The target was a BFN domain-containing protein from the TACK group.

Target sequence: MEEFVRTEVFDVALFRTPSGVTPAVLLIDSEERVLPIFIDNQQALSIKMGVEGGGEIPLTHDLMMNVFKDLDVKVSKATIYDVVEDRYCAKVSLDVKGVVRDVECRSSDAIALAVRAQAPIYVAKEIMSEGAVKKSSLFESKEEET

Starting binder sequence: QEEFDLEELRAAVEAVLEESEDDDEDDDDYYMAYFDMRTKSGNEYILQVIVGSDGFYAGTHHPESPDVYRFNDFVSFKSPEELLAFPEALAAQ

Structure prediction before any mutation:
């Protein structure tokens, strides 16, 4: 059985790279390690809107949450458990009247649902250890010499 | 991404509006672009523009570090004309 680290969405950010500007969702754990998960612009929009409590525009993930609510289905957690060819494998766990069912999906979709449900996001320990960086290495570099 | 060019943005918005007349499950109706912006006071930010079948949006993203920008809330617009006027107002500041 794999070990997991509990994370939450710290923010959605844009990274300036040699190939251009690329959005990422930033997952943070209790040790202040940040895992950037690079996603497309529409996925970034959805996650950001889910974190901030729903903007004016209902997105697909908002529709899914409304359907879940009407059917008495609860999103209990999201899990990011593997990496295959630079793609994260994820699942969302649904509590259907006391019975938990896992549904395979993209990490961005699992995260988008989890933030709307205020549910925990688990990341496999190996993924965090290989991919995460300290929060300070992302944000404090601009204060050093000025 | 590239520096802001209003005519390029206008052309992209018009192209999306023509394509959004089609109802196609496999199509991505969204136009999304990032533009490097600078205020008259010299502050840098990134303007994001989103055009989709359900609306017109713009957002500003401000630097947290040289390579990382915080993703901001979006402002929605009723029309492409209002969207296109938004970057001009920001650039005039």
């Amino acid at each position: 059985m794999e070990e997991f680290v509990r994370t939450e969405v710290f923010d959605v950010a844009l990274f300036r790279t040699p190939s251009g500007v690329t959005p990422a969702v930033l997952l943070i754990d209790s040790e202040e390690r940040v895992l950037p998960i690079f996603i497309d612009n529409q996925q970034a929009l959805s996650i950001k809107m889910g974190v901030e409590g729903g903007g004016e525009i209902p997105l697909t993930h908002d529709l899914m949450m409304n359907v879940f609510k009407d059917l008495d289905v609860k999103v209990s957690k999201a899990t990011i458990y593997d990496v295959v060819e630079d793609r994260y494998c994820a699942k969302v766990s649904l509590d259907v009247k006391g019975v938990v069912r896992d549904v395979e999906c993209r990490s961005s979709d699992a995260i988008a649902l989890a933030v709307r449900a205020q549910a925990p996001i688990y990341v496999a320990k190996e993924i965090m250890s290989e991919g995460a960086v300290k929060k300070s290495s992302l944000f404090e570099s601009k204060e050093e010499e000025t | 991404q590239e520096e802001f060019d209003l005519e390029e943005l206008r052309a992209a918005v018009e192209a999306v509006l023509e394509e959004s007349e089609d109802d196609d499950e496999d199509d991505d109706d969204y136009y999304m672009a990032y533009f490097d912006m600078r205020t008259k006071s010299g502050n840098e930010y990134i303007l994001q523009v989103i055009v989709g079948s359900d609306g017109f949006y713009a957002g500003t993203h401000h630097p947290e570090s040289p390579d990382v920008y915080r993703f901001n809330d979006f402002v929605s617009f009723k029309s492409p004309e209002e969207l296109l006027a938004f970057p001009e107002a920001l650039a005039a500041q």

All structures and binding effects described here were predicted by computation, and none was measured.

The first design carried F71L, and its predicted binding was on a par with that of the starting binder, which remained the current lead. Phe71, in the binder's fourth strand, had formed a backbone hydrogen bond with target Val12 and touched Val12, Ala13, Leu14 and Lys48. Leu71 kept only the Lys48 contact, and binder Ile46 lost touch with target Leu14. The contacts did not explain why these losses were tolerated.

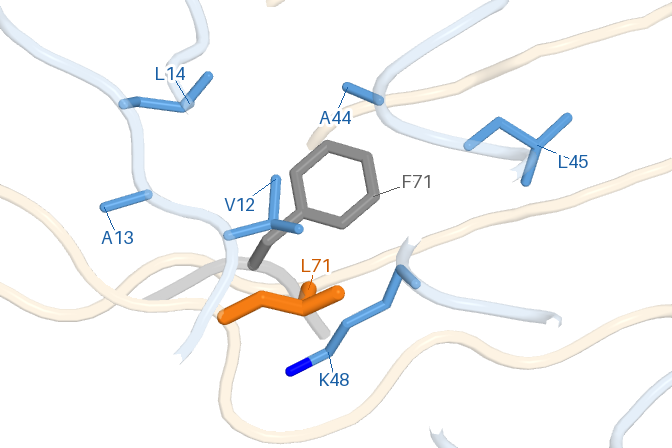
F71L is shown near target Val12, Ala13, Leu14 and Lys48, with the old side chain in gray, the new one in orange and target residues in blue. Here and below, any dashes link polar atoms that lie close in one sampled model; a bond that most other predictions lack is treated as absent in the text.

Together, Y34V and D67Q weakened predicted binding. Tyr34, in the binder's first strand, had rested against target Leu14, Val21 and Asn41 and hydrogen-bonded to Asn41, while the loop residue Asp67 had paired its backbone with that of target Arg16. The variant could not be placed reliably on the target, so its contacts were unknown and the loss could not be assigned to either replacement.

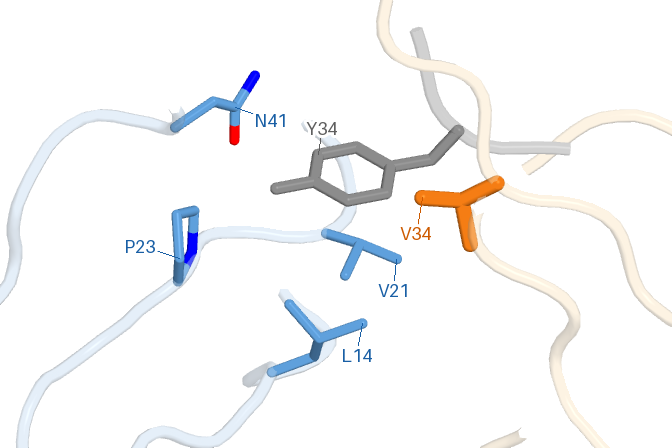
Y34V is shown with target Leu14, Val21, Pro23 and Asn41.

When the binder carried M32F, its predicted affinity rose, and this design became the current lead. Met32, in the first strand, had touched only target Asn41, whereas Phe32 also reached Gln42 and Leu45 on the same helix. The broad, rigid ring probably covered this surface better than the flexible methionine. Elsewhere, binder Ser65 and Arg70 gained contact with target Phe139 and binder Phe74 with target Met49, while binder Tyr30 left target Gln42.

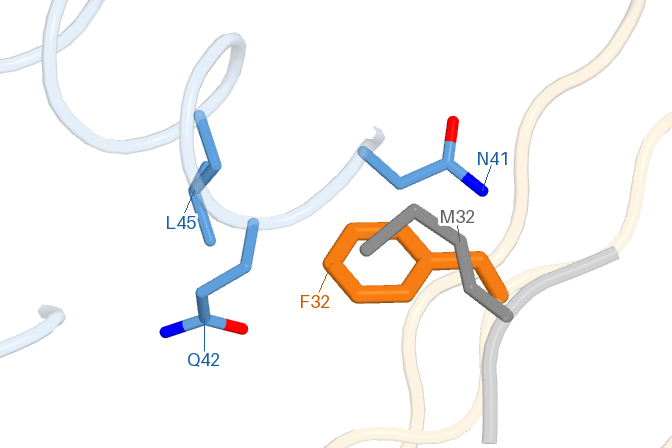
M32F is shown with target Asn41, Gln42 and Leu45.

Y34L and G59M, applied to this lead, yielded a tighter predicted binder, and both were carried forward. Leu34 kept only the contact with target Val21, but binder Gln48 now supplied a hydrogen bond to target Asn41. In the third strand, where Gly59 had made no lasting contact, Met59 reached target Leu45 and Lys48, plausibly filling empty space with a nonpolar chain. Binder Phe71 gained a backbone hydrogen bond to target Asp11, and binder Asp73 no longer lay near the like charge of target Glu52. These changes came with the loss of a hydrogen bond from binder Ser65 to target Leu138 and of binder Phe74's contact with target Leu45. The design did not separate the contributions of the two replacements.

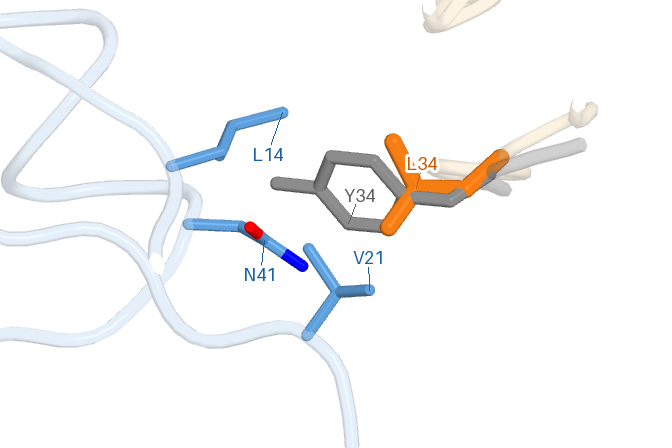
Y34L is shown with target Leu14, Val21 and Asn41.

With E18A introduced, the prediction for binding was no change, and the current lead stood. Position 18, in the binder's first helix, had no persistent contact with the target as either glutamate or alanine, which probably explained why removing the charge mattered little.

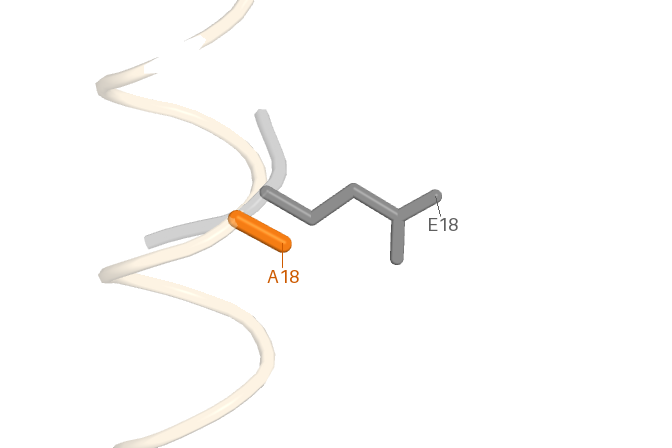
E18A is shown with no target residue near enough to be drawn.

E64D and V68S, compared with the current lead, produced much looser predicted binding. Binder Glu64, in the third strand, had touched target Phe139, and binder Val68, in the fourth, had lain against Phe15 and Phe139. No dependable model of the complex emerged. A small polar serine would be a poor partner for these aromatic rings, although this design alone could not exclude an effect of the shorter Asp64.

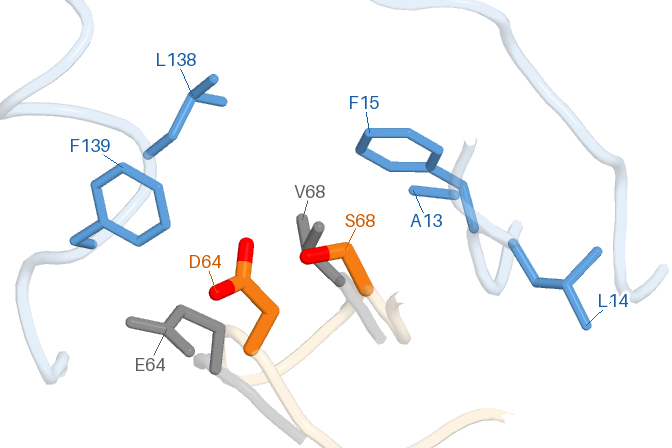
V68S and E64D are shown with target Ala13, Leu14, Phe15, Leu138 and Phe139.

Binding was next examined for L34Y with R70N, and the result was a large predicted loss. Binder Tyr34 recovered its earlier contacts, including the hydrogen bond to target Asn41. In the fourth strand, however, Arg70 had extended across target Phe10, Asp11 and Phe139 and formed a salt bridge with Asp11, whereas the shorter Asn70 touched only Phe139. Binder Met59 also lost target Leu45, and binder Phe71 lost its backbone bond to Asp11. Either replacement could have contributed, and restoring the tyrosine's contacts was evidently not enough.

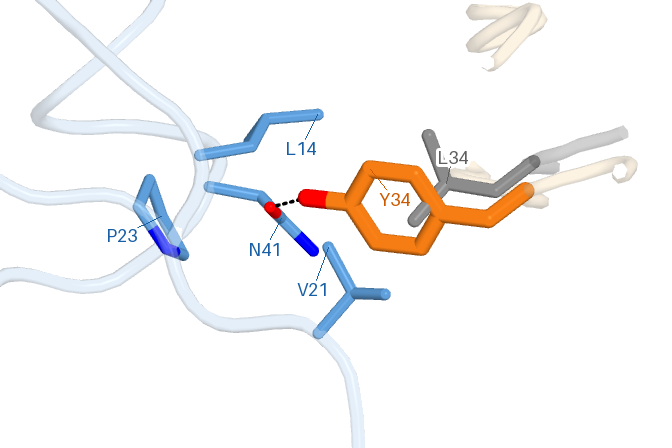
L34Y is shown with target Leu14, Val21, Pro23 and Asn41.

The combined effect of M59W and R70Q was to weaken predicted binding sharply. Binder Trp59 added target Met49 to the Leu45 and Lys48 contacts of methionine. Binder Gln70 hydrogen-bonded to target Asp11 but gave up the salt bridge and the contacts with Phe10 and Phe139. Binder Phe71 exchanged its backbone bond to Asp11 for contacts with target Val12, Ala13 and Leu14. Lost nonpolar coverage at position 70 was one possible cause, and the bulk of tryptophan was another.

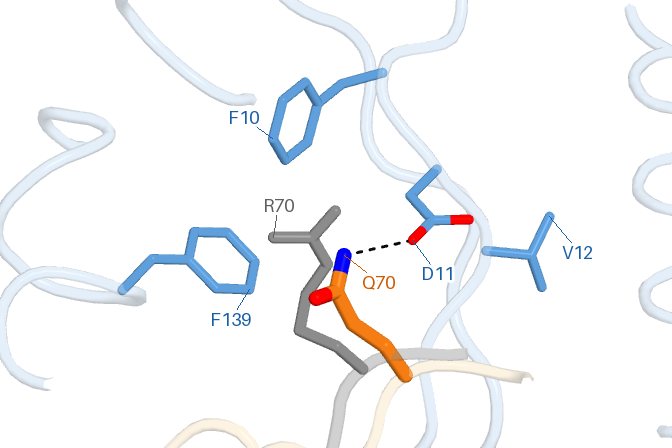
R70Q is shown with target Phe10, Asp11, Val12 and Phe139.

When the binder carried M59L alone, its predicted affinity fell. Leucine at this position still touched target Lys48 but no longer reached Leu45, and binder Phe71 again lost its backbone bond to target Asp11. Because both side chains are hydrophobic, the result suggested that methionine's longer, unbranched shape suited this part of the target helix.

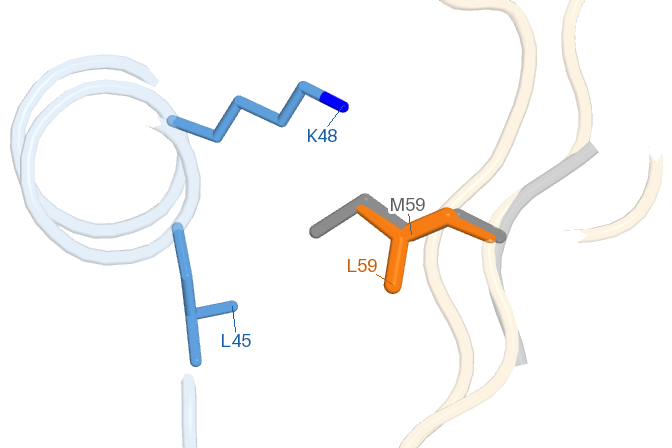
M59L is shown with target Leu45 and Lys48.

F32I and F71Y, applied together, yielded a looser predicted binder. Binder Ile32 retained target Asn41 and Gln42 but fell short of Leu45, and binder Tyr71 retained target Lys48 without the backbone bond to Asp11. Binder Met59 also lost Leu45, and binder Gln48 lost its bond to Asn41. A new backbone hydrogen bond from binder Tyr30 to target Gln42 and a contact between binder Asp54 and target Pro58 did not compensate. Poorer burial of Leu45 may have mattered, but neither replacement was isolated.

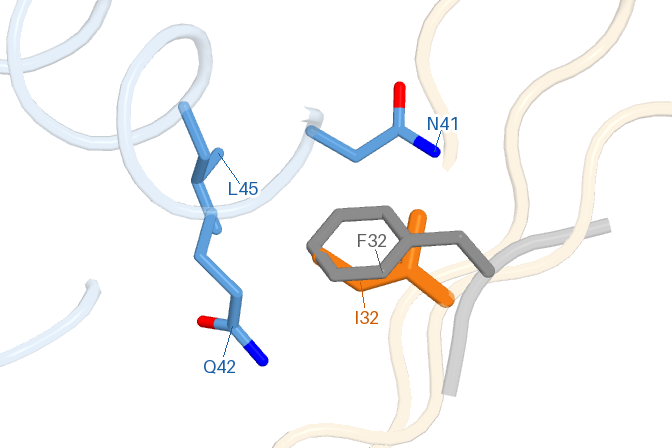
F32I is shown with target Asn41, Gln42 and Leu45.

With F32L and D36N introduced, the predicted verdict was severe impairment. Both replacements lay in the binder's first strand. One removed the ring covering target Asn41, Gln42 and Leu45, and the other removed the charge that had formed a salt bridge with target Arg16. Either loss could have been responsible, and the modelled binding position was too uncertain to reveal any new contacts.

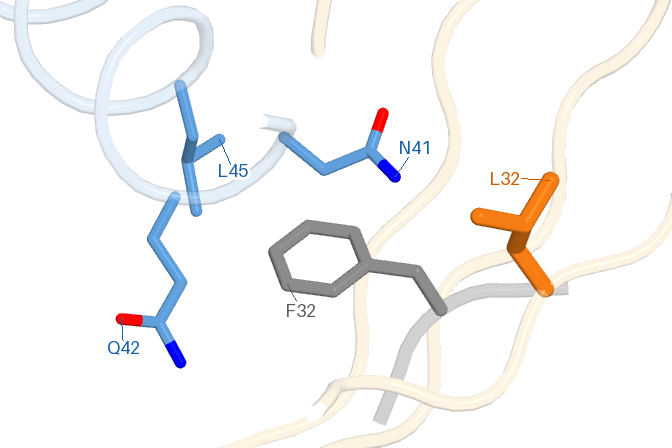
F32L is shown with target Asn41, Gln42 and Leu45.

H62K and V68I produced tighter predicted binding than the current lead, and this design took its place. Binder position 62, in the third strand, made no stable target contact before or after. Binder Ile68 kept valine's contacts with target Phe15 and Phe139 and added Leu138. Its extra carbon probably filled this hydrophobic patch more fully, although an indirect contribution from Lys62 could not be ruled out.

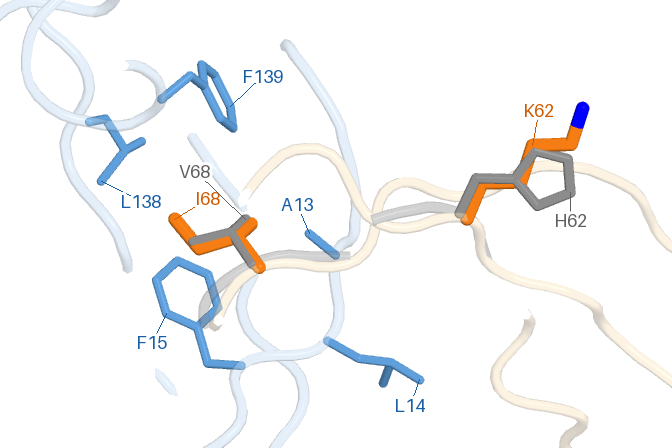
V68I and H62K are shown with target Ala13, Leu14, Phe15, Leu138 and Phe139.

For the I68L variant, the computed result was parity with the current lead, so isoleucine was retained. Binder Leu68 stayed against target Phe15 and Phe139 but lost Leu138. That contact therefore appeared dispensable, and hydrophobic size may have mattered more here than the position of the branch.

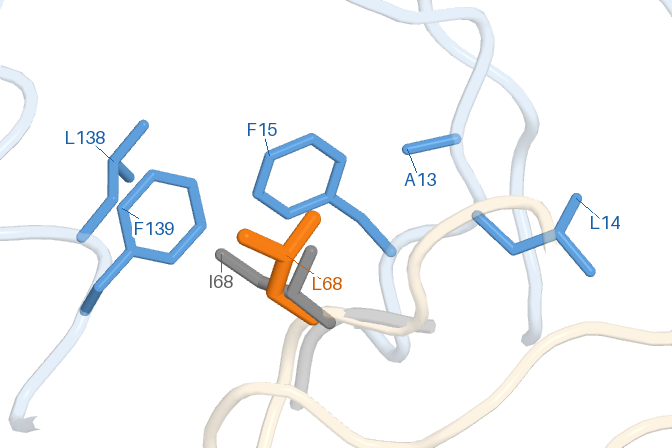
I68L is shown with target Ala13, Leu14, Phe15, Leu138 and Phe139.

Together, Y30E and F71N greatly weakened predicted binding. In the current lead, the binder's loop residue Tyr30 lay against target Leu45, Ile57 and Leu59, whereas Glu30 merely grazed Gln42. Binder Asn71 still touched target Lys48 and hydrogen-bonded to it, but lost the backbone bond to Asp11. Binder Tyr57 and Phe74 both lost target Ile57, and binder Ser76 lost its hydrogen bond to target Glu56. Exchanging both aromatic rings for polar groups appeared to release the target loop containing Ile57, though the share of each replacement was unknown.

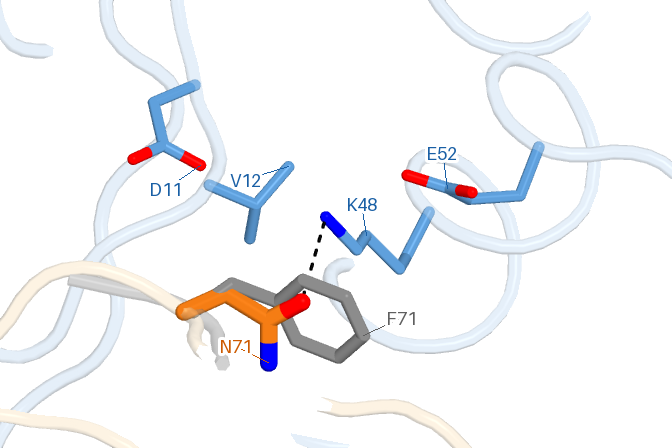
F71N is shown with target Asp11, Val12, Lys48 and Glu52.

When the binder carried E64I and R70M, its predicted affinity held steady, and neither replacement was kept. Binder Ile64 touched target Leu138 as well as Phe139. Binder Met70 kept target Phe10 and Asp11 and gained Leu26, but lost Phe139 and the salt bridge. Binder Ile68 also lost Phe139, and Phe71 lost its backbone bond to Asp11. The salt bridge was thus not essential in this setting. Methionine, unlike asparagine or glutamine, preserved contact with Phe10, suggesting a role for a long nonpolar segment, although Ile64 may have offset a loss.

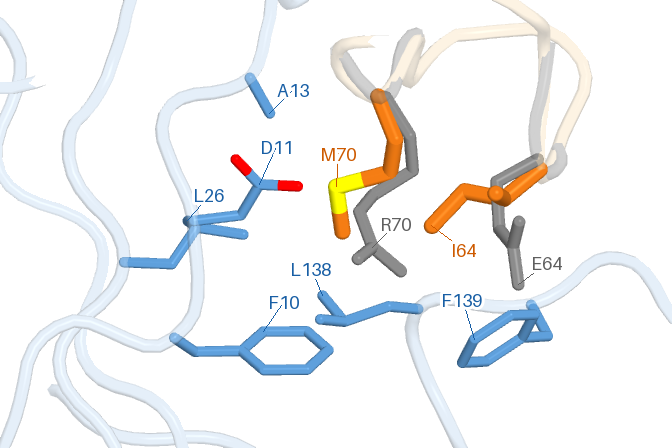
R70M and E64I are shown with target Phe10, Asp11, Ala13, Leu26, Leu138 and Phe139.

D54E and D67N, both in binder loops, yielded a design predicted to be equivalent to the current lead, which stayed in place. Asp54 had only brushed target Ile57 and Pro58, while the longer Glu54 settled against Pro58. Asn67 preserved the hydrogen bond to target Arg16, as was reasonable for a bond made between backbones, which needs no side-chain charge.

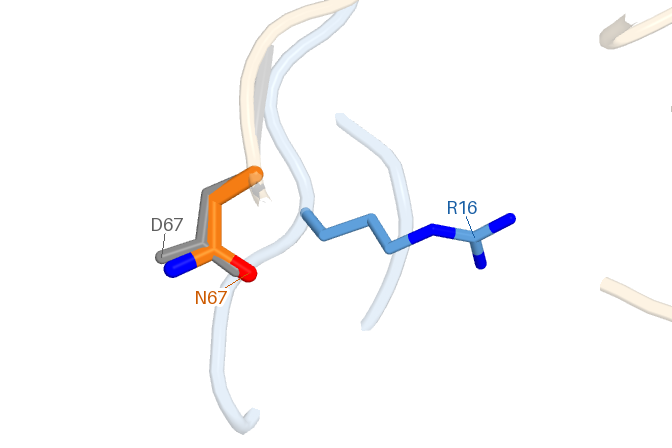
D67N is shown with target Arg16.

With F71R introduced, the prediction for binding was impairment. Binder Arg71 formed a salt bridge with target Glu52 and still touched Lys48, but it placed a positive charge beside that lysine and lost the backbone bond to target Asp11. Repulsion and the loss of a nonpolar partner for the lysine's carbon chain probably outweighed the new ion pair.

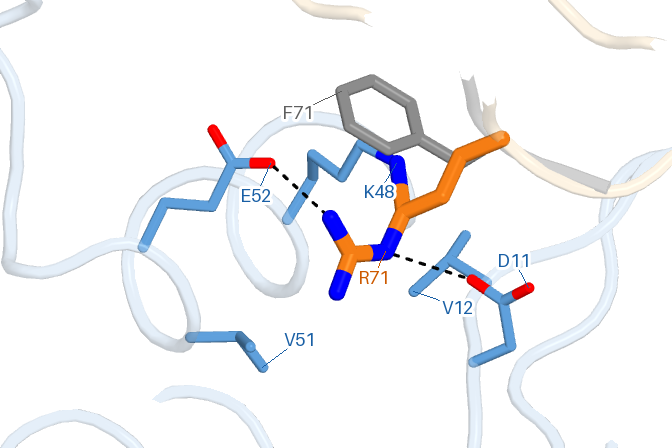
F71R is shown with target Asp11, Val12, Lys48, Val51 and Glu52.

F32Y and Y69V, compared with the current lead, produced far looser predicted binding. Binder Tyr69, in the fourth strand, had paired its backbone with target Leu14 and had both lain against and hydrogen-bonded to Arg16. Valine lacked the ring and hydroxyl for such side-chain interactions, while Tyr32 added a polar group to the binder ring facing target Asn41, Gln42 and Leu45. The complex could not be modelled with confidence, leaving both explanations open.

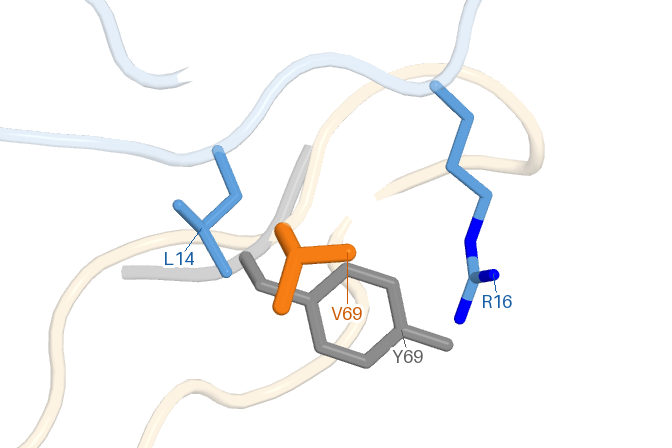
Y69V is shown with target Leu14 and Arg16.

Binding was also examined for E64D alone, and the predicted result was parity with the current lead. Binder Asp64 kept the contact with target Phe139, and binder Ser65 regained a hydrogen bond to the backbone of target Leu138. This tolerance pointed to V68S as the likelier cause of the earlier loss with E64D and V68S, although that pair had been tested on a previous lead.

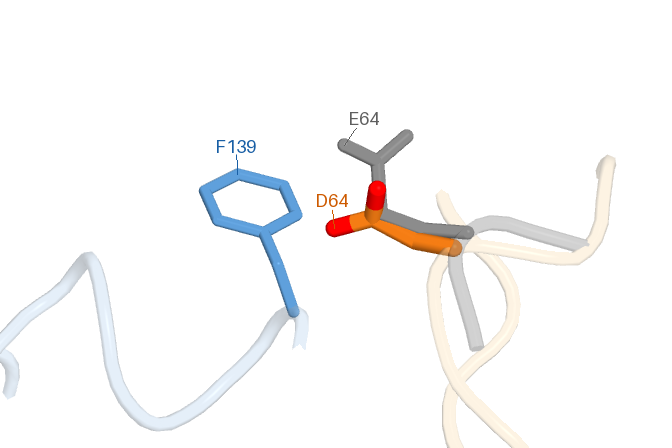
E64D is shown with target Phe139.

The best design overall combined M32F, Y34L, G59M, H62K and V68I. It was predicted to bind far better than the starting binder, and its interface was modelled with confidence.

Final binder sequence: QEEFDLEELRAAVEAVLEESEDDDEDDDDYYFALFDMRTKSGNEYILQVIVGSDGFYAMTHKPESPDIYRFNDFVSFKSPEELLAFPEALAAQ

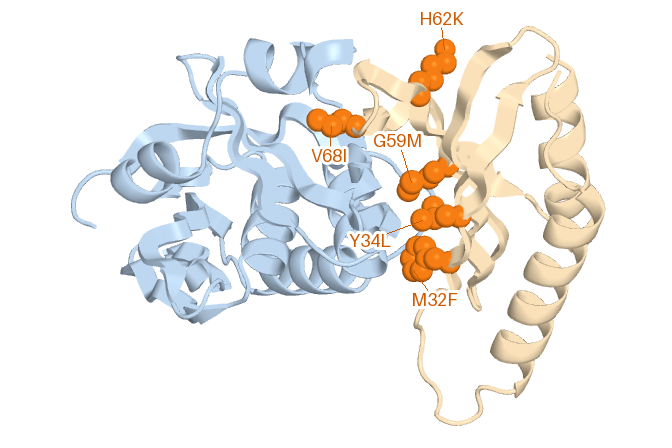
The whole final complex is shown with the target in pale blue, the binder in pale orange and the side chains that differ from the start as orange spheres.

The predictions favored a binder that paired its backbone with the target strand running from Asp11 to Arg16, through binder positions 67, 69 and 71, and covered the neighboring nonpolar surfaces. Against the target helix bearing Asn41, Leu45 and Lys48, they favored phenylalanine at binder position 32, methionine over leucine at 59, and phenylalanine at 71, where leucine was also tolerated in the starting binder. The patch formed by target Phe15, Leu138 and Phe139 was best served by isoleucine or leucine at binder position 68.

Evidence from paired replacements was less direct. It supported a long side chain, arginine or possibly methionine, at binder position 70 beside target Phe10 and Asp11. It also favored keeping binder Leu34 against target Val21, binder Tyr30 against target Leu45, Ile57 and Leu59, and binder Asp36 and Tyr69 beside target Arg16. Binder positions 18, 54 and 64 accepted the replacements tried there without a clear effect of their own, as did asparagine at 67.

The predictions argued against a positive charge at binder position 71, next to target Lys48, and, less directly, against polar replacements for the nonpolar or aromatic side chains at 30, 68 and 71 or a shorter amide at 70. New hydrogen bonds or salt bridges did not rescue predicted binding in the designs that gave up such nonpolar coverage.